# Changing a minibinder against E. coli 6-phospho-alpha-glucosidase

Target sequence: MLIVPNNGAIHNFDDEAMVKIPCLVGHNGPEPLVVGDIPQFQKGLMSQQVAVEKLVVDAWEQRSYQHLWQAITLSKTVPSASVAKAILDELLEANKAYWPELR

Starting binder, 93 residues: SRRKEAFKRMLESLKEIDDDIDDDDFDDIKTSLEKALDVDDDEEFRRKIEVGFFLNVTGVILSKNPNDNSKKKINKVQKLRSKFDDALDEIMQ

Predicted starting complex, target first:
Amino acid sequence: MLIVPNNGAIHNFDDEAMVKIPCLVGHNGPEPLVVGDIPQFQKGLMSQQVAVEKLVVDAWEQRSYQHLWQAITLSKTVPSASVAKAILDELLEANKAYWPELR
Amino acid sequence: SRRKEAFKRMLESLKEIDDDIDDDDFDDIKTSLEKALDVDDDEEFRRKIEVGFFLNVTGVILSKNPNDNSKKKINKVQKLRSKFDDALDEIMQ
């Protein structure tokens, strides 16, 4: 199992998303095996995680508090947008050196 | 305690995730997250560690690679998240 761009290995999922799938490793490096379609439940969970990851990058590039708040709210362990806001405000204070000021 | 062992293993997996994280970055991430060890509730601890690790390490990686295009930034964050989830599943079972 290797983390690679999907590139059609999972037919019903985003080609550009990184996925953990079986690969054959040879002289040309890893070659993903075709997986086919995945069930809607797994697709939903994977799609939610991809959305979280894209929202984080959007937040960083756009200096957007709202996008980061949305990303944390969609995180599996966060029960509500209110809890997400509390966590986010605490973490941004601690991480001023790495995260730009968000609007 | 179980929390300290989980925290230690999360820090160890951080050293394997990305070469861009230097010793000063590692110390900053460690210091930022140590307060989570003191929370009363185990679910709050897990939440702070999962979200806190992800945001701190993402911030370090993105800040050190400012010229990456959006696709490359997303791929780095996705790869980070996948490795982080593998480490967390191993520790927090």

The binder meets this *Escherichia coli* enzyme mainly through binder helices 3 and 4. Helix 3 lies against hydrophobic target residues, including V56, I72, I87 and L91, while helix 4 crosses a more polar surface around target M18, E53 and E61. All structures and effects on binding are computed, and none has been tested experimentally.

Each step starts from the parent sequence, the best design so far.

## Step 1: R47I/R81Q

With R47I/R81Q in place, predicted binding is about the same as for the parent sequence. Binder I47 still touches target P79 and I87 but loses arginine's hydrogen bond to the target T77 backbone. Binder Q81 keeps the packing on target Q49 and E53. Neither arginine appears essential.

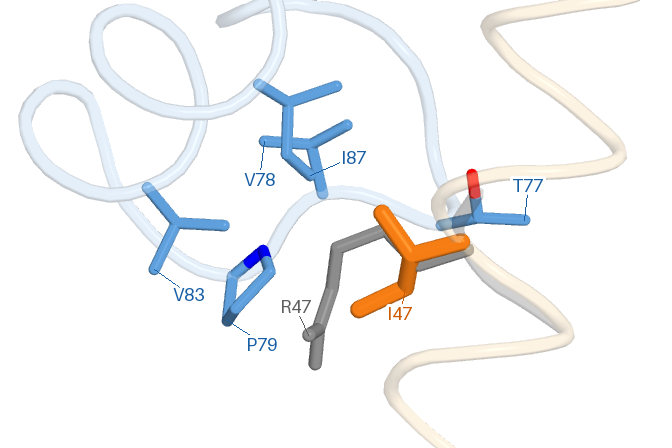
R47I near target T77, P79 and I87, with the old side chain gray, the new one orange and target residues blue. These views use one predicted model apiece and draw its polar contacts as dashes; the discussion ignores those that don't recur across predictions.

## Step 2: F54Y/K79G

F54Y/K79G is likely neutral for binding. Binder Y54 extends its packing from target V56 to V52 and I72, and hydrogen-bonds to target Q49. Glycine removes binder K79's faint contact with target I3. The added contacts bring no net gain.

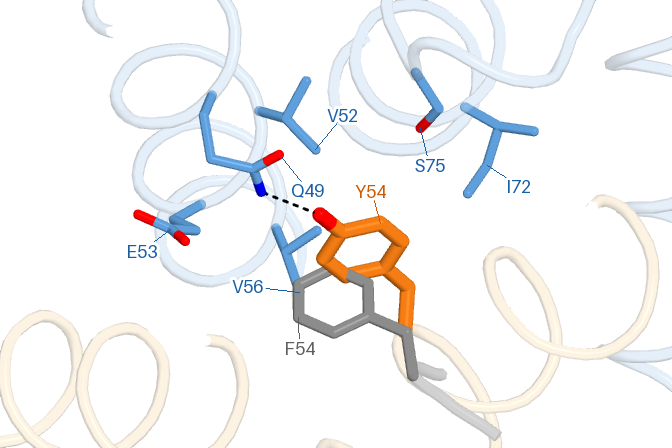
F54Y with target Q49, V52, V56 and I72.

## Step 3: G59P/V60I

Versus the parent sequence, G59P/V60I is probably an equally good binder. Binder P59 rests on target W60, Y98 and W99, which glycine hardly reached, and binder I60 stays on Y98. Binder D25 loses its hydrogen bond to that tyrosine, perhaps offsetting the new packing.

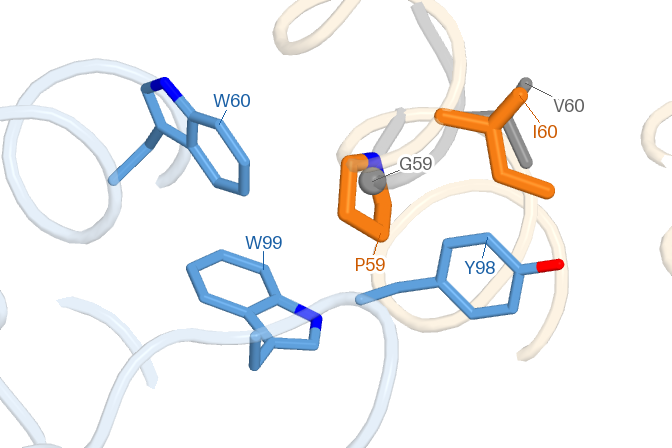
G59P/V60I with target W60, Y98 and W99.

## Step 4: N75S/D86W

If you make N75S/D86W, predicted binding stays put. Binder S75 still touches target M18. Binder W86 gives up the salt bridge to target K20 and finds no lasting partner, suggesting that this charge pair is dispensable.

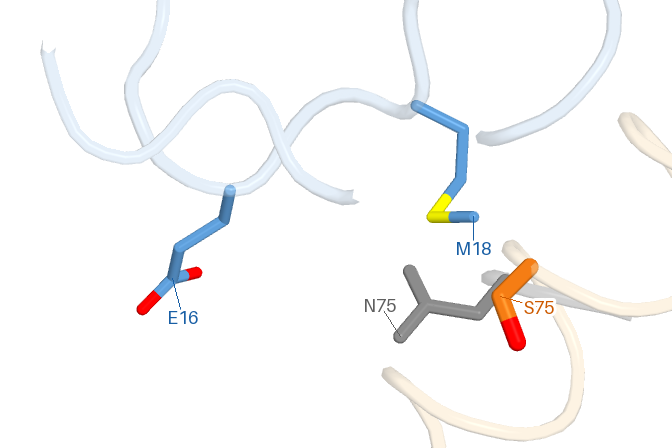
N75S beside target E16 and M18.

## Step 5: S32D/N75Q

With S32D/N75Q in place, predicted binding is stronger, and this becomes the parent sequence. Binder S32 only grazed target A94 and N95, and D32 has no stable contact. Binder Q75 retains the packing on target M18, which binder K79 now joins. Glutamine's longer reach may help, but the contacts do not clearly explain the gain, and neither change is tested alone.

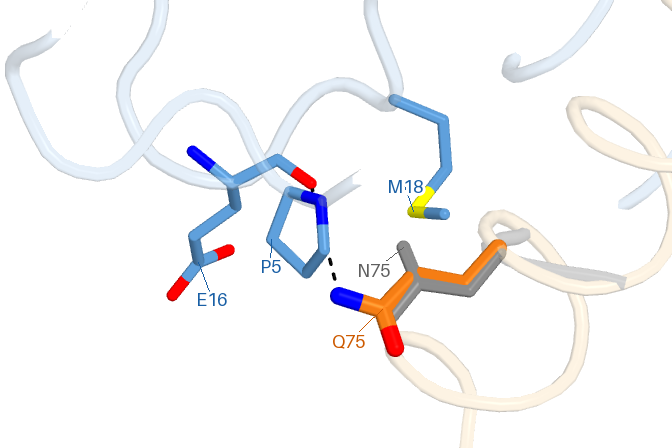
N75Q with target P5, E16 and M18.

## Step 6: I74V/R81L

I74V/R81L is likely neutral for binding. Binder V74, though smaller, still covers target K54 and V57. Binder L81 scarcely reaches target Q49, so arginine's packing there may contribute little.

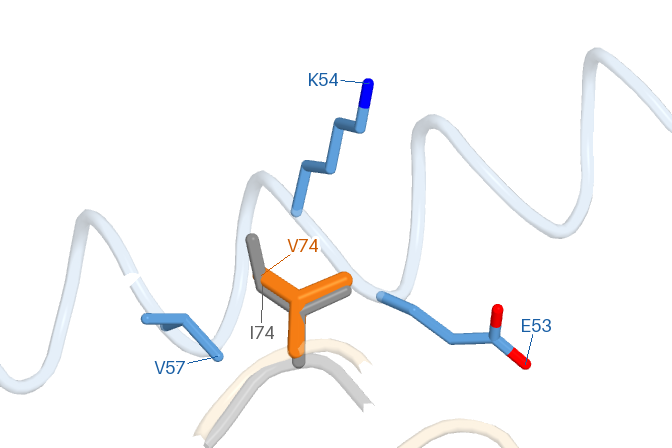
I74V with target E53, K54 and V57.

## Step 7: V60I/R81H

The V60I/R81H variant probably binds as well as the parent sequence. Binder I60 sits on target Y98 as valine did. Binder H81 keeps the contact with target Q49 and adds a hydrogen bond to target E53. An exposed hydrogen bond often gains little because it replaces bonds to water.

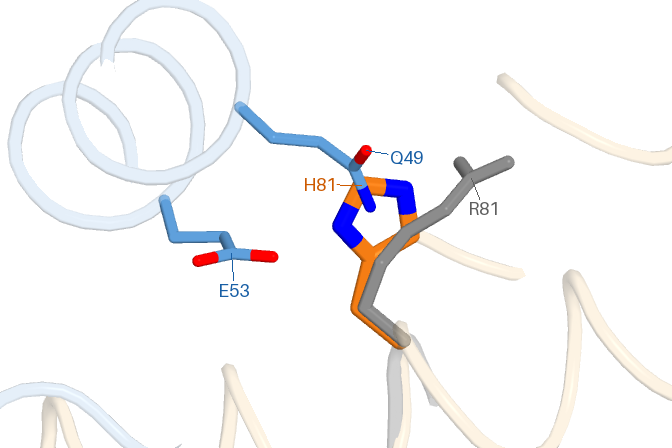
R81H with target Q49 and E53.

## Step 8: L55F/K73L

If you make L55F/K73L, predicted binding goes down. Binder L55 nestled among target V56, L68, I72 and L91, with its backbone hydrogen-bonded to target W99. Phenylalanine reaches target A71 but loses L91 and that bond, suggesting that the rigid ring fits differently. Binder L73 keeps target V57 but cannot form lysine's salt bridge with target E61. Either change could be responsible.

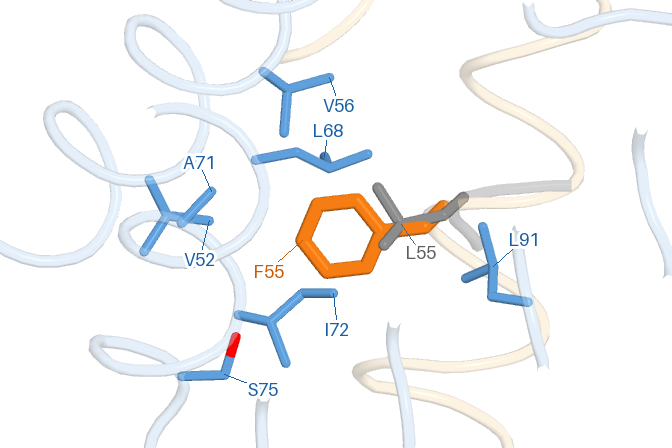
L55F among target V56, L68, A71, I72 and L91.

## Step 9: R47W/V60G

With R47W/V60G in place, predicted binding is weaker. Binder W47 preserves the hydrogen bond to the target T77 backbone and adds packing on target V78, P79 and V83. Binder G60, however, nearly loses target Y98. Glycine removes a hydrophobic contact and tends to destabilize helices, making it a plausible cause, though it is not isolated.

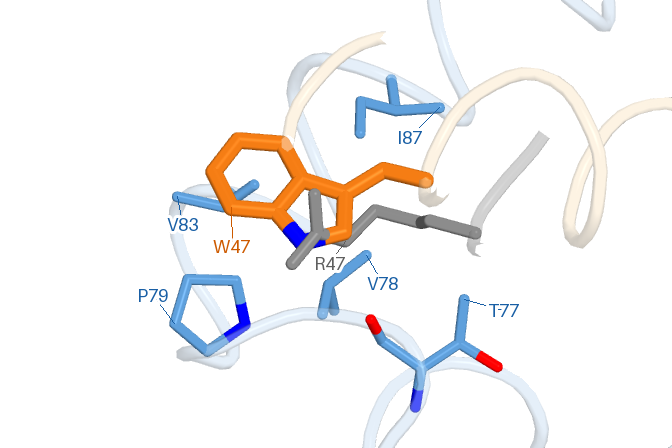
R47W with target T77, V78, P79, V83 and I87.

## Step 10: N56A/I74V

N56A/I74V is likely neutral for binding. Binder N56 packed on and hydrogen-bonded to target N95, while A56 holds it through the backbone alone. Binder V74 again covers target K54 and V57. The smaller side chains seem sufficient.

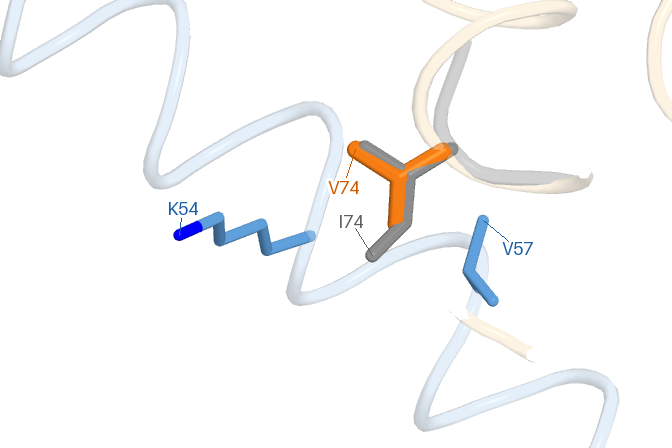
I74V against target K54 and V57.

## Step 11: N56A/G59A

Versus the parent sequence, N56A/G59A is probably an equally good binder. Binder A56 now only brushes target N95, while A59 adds packing on target W60, Y98 and W99. Binder D25 and D28 lose their hydrogen bonds to that tyrosine, so filling position 59 may again trade one contact for another.

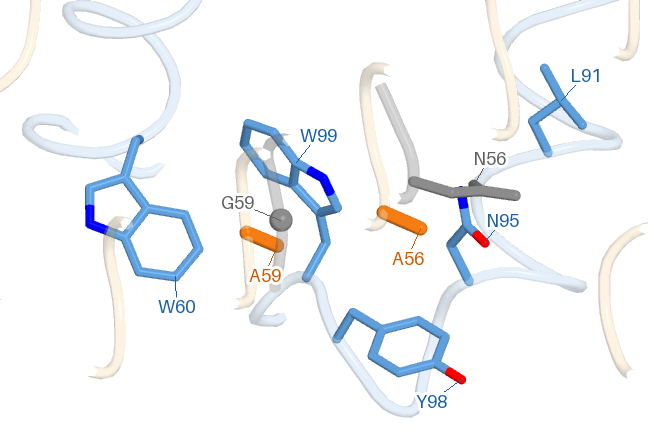
N56A/G59A with target W60, N95, Y98 and W99.

## Step 12: N56A/L80A

If you make N56A/L80A, predicted binding goes up, and this becomes the parent sequence, retaining S32D/N75Q. Binder A56 gives up the hydrogen bond to target N95, and binder position 80 has no lasting target contact before or after. Elsewhere, binder D32 gains target A94, and binder R47 gains packing on target T77 and P79.

N56A gave no gain in its earlier pairings, which points toward L80A or the combination. The helices may settle differently, but direct contacts do not explain the result.

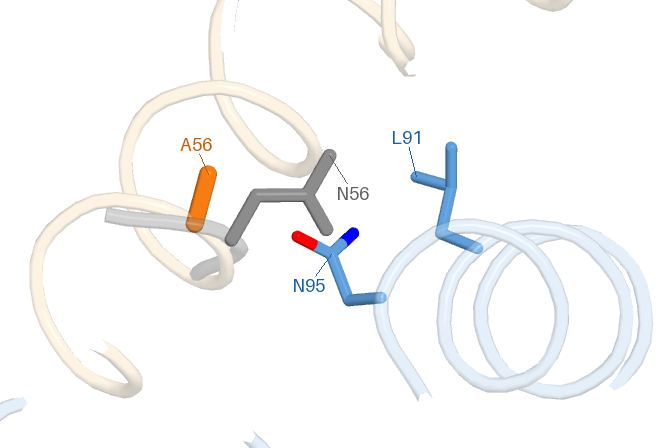
N56A near target L91 and N95.

## Step 13: S63K/R81H

With S63K/R81H in place, predicted binding is about the same. Binder K63 keeps target W60, reaches Y98 and hydrogen-bonds to the target A97 backbone. Binder H81 shifts the packing from target Q49 to E53. The parent sequence stands.

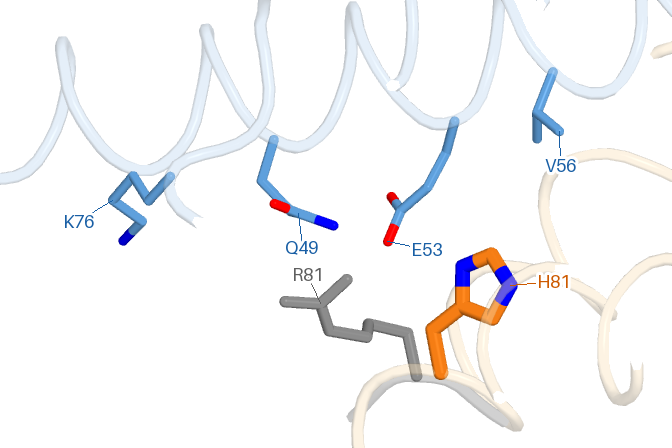
R81H with target Q49, E53, V56 and K76.

## Step 14: L33N/R81H

L33N/R81H is likely detrimental to binding. Binder L33 had no lasting target contact, whereas N33 hydrogen-bonds to target N95, and binder H81 bonds to target E53. Because R81H was tolerated in earlier pairings, L33N is the likelier cause. Leucine may support the binder's own fold in a way that polar asparagine cannot.

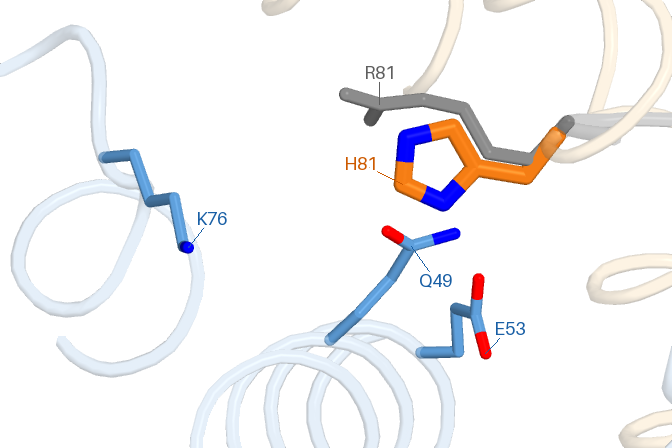
R81H near target Q49, E53 and K76.

## Step 15: R47K/R81F

Versus the parent sequence, R47K/R81F is probably a far weaker binder. Binder K47 retains target I87 but loses P79 and T77, including the backbone hydrogen bond. Binder E50 also loses its bond to target T77, and binder F81 packs on target E53 instead of Q49.

Isoleucine at 47 lacked the backbone bond without penalty, so that loss alone is an unlikely explanation. Broader loosening from this target loop, or an aromatic ring beside a charged residue, may be responsible.

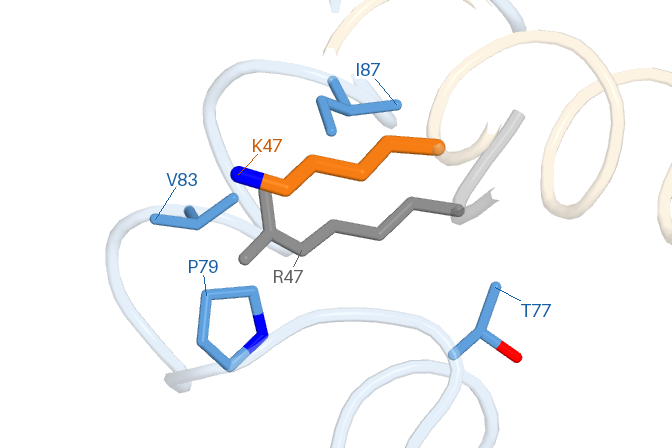
R47K with target T77, P79, V83 and I87.

## Step 16: L62M/S63F

If you make L62M/S63F, predicted binding stays put. Both binder positions keep target W60, while M62 adds target V57 and E61, and F63 adds target Y98. Binder K73 and V77 lose packing, possibly cancelling the benefit.

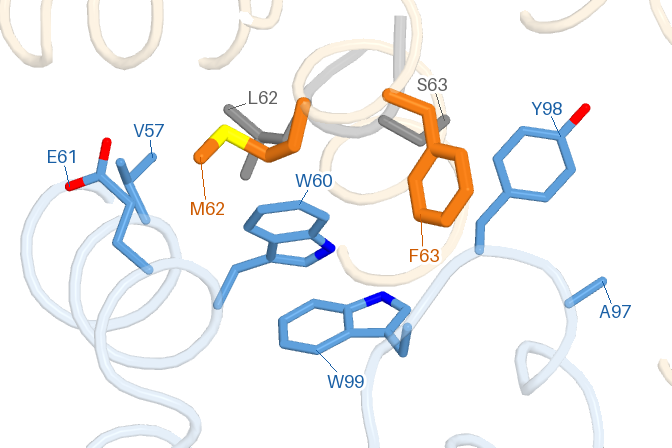
L62M/S63F with target V57, W60, E61 and Y98.

## The resulting design

The best design comes from step 12 and carries S32D/N56A/N75Q/L80A. It is predicted to bind far better than the starting binder, with a confidently modeled interface.

Final sequence: SRRKEAFKRMLESLKEIDDDIDDDDFDDIKTDLEKALDVDDDEEFRRKIEVGFFLAVTGVILSKNPNDNSKKKIQKVQKARSKFDDALDEIMQ

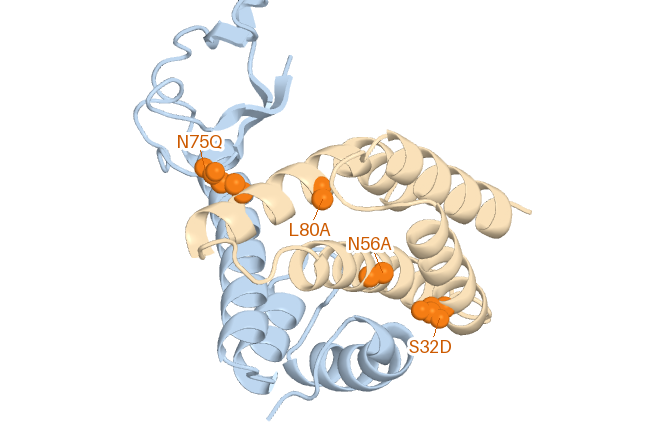
The final complex, with the target pale blue, the binder pale orange and side chains that differ from the start as orange spheres.

## What this target wants

The predictions favor a hydrophobic center on binder helix 3: V51 against target I72, I87 and L91, F54 against target V52 and V56, and L55 against target L68, L88, L91 and W99. Valine or isoleucine at binder 60 covers target Y98.

Polar contacts flank this center. Binder R47 and E50 hold target T77, and binder K48 and K73 pair with target E90 and E61. Binder Q78 bonds to target E53 and the M18 backbone, and Q75 to the target E16 backbone. Binder 74 suits a branched hydrophobic residue over target V57. Of these positions, 48, 50, 51 and 78 are never varied, so their importance is inferred from contacts.

The favored changes come as pairs, S32D/N75Q and N56A/L80A, while extra packing at binder 59, 62 and 63 brings no predicted gain. The predictions argue against L55F/K73L, R47W/V60G, L33N/R81H and especially R47K/R81F. They favor preserving the hydrophobic fit, the hold on the target T77 loop and residues that may support the binder's fold over simply adding contacts.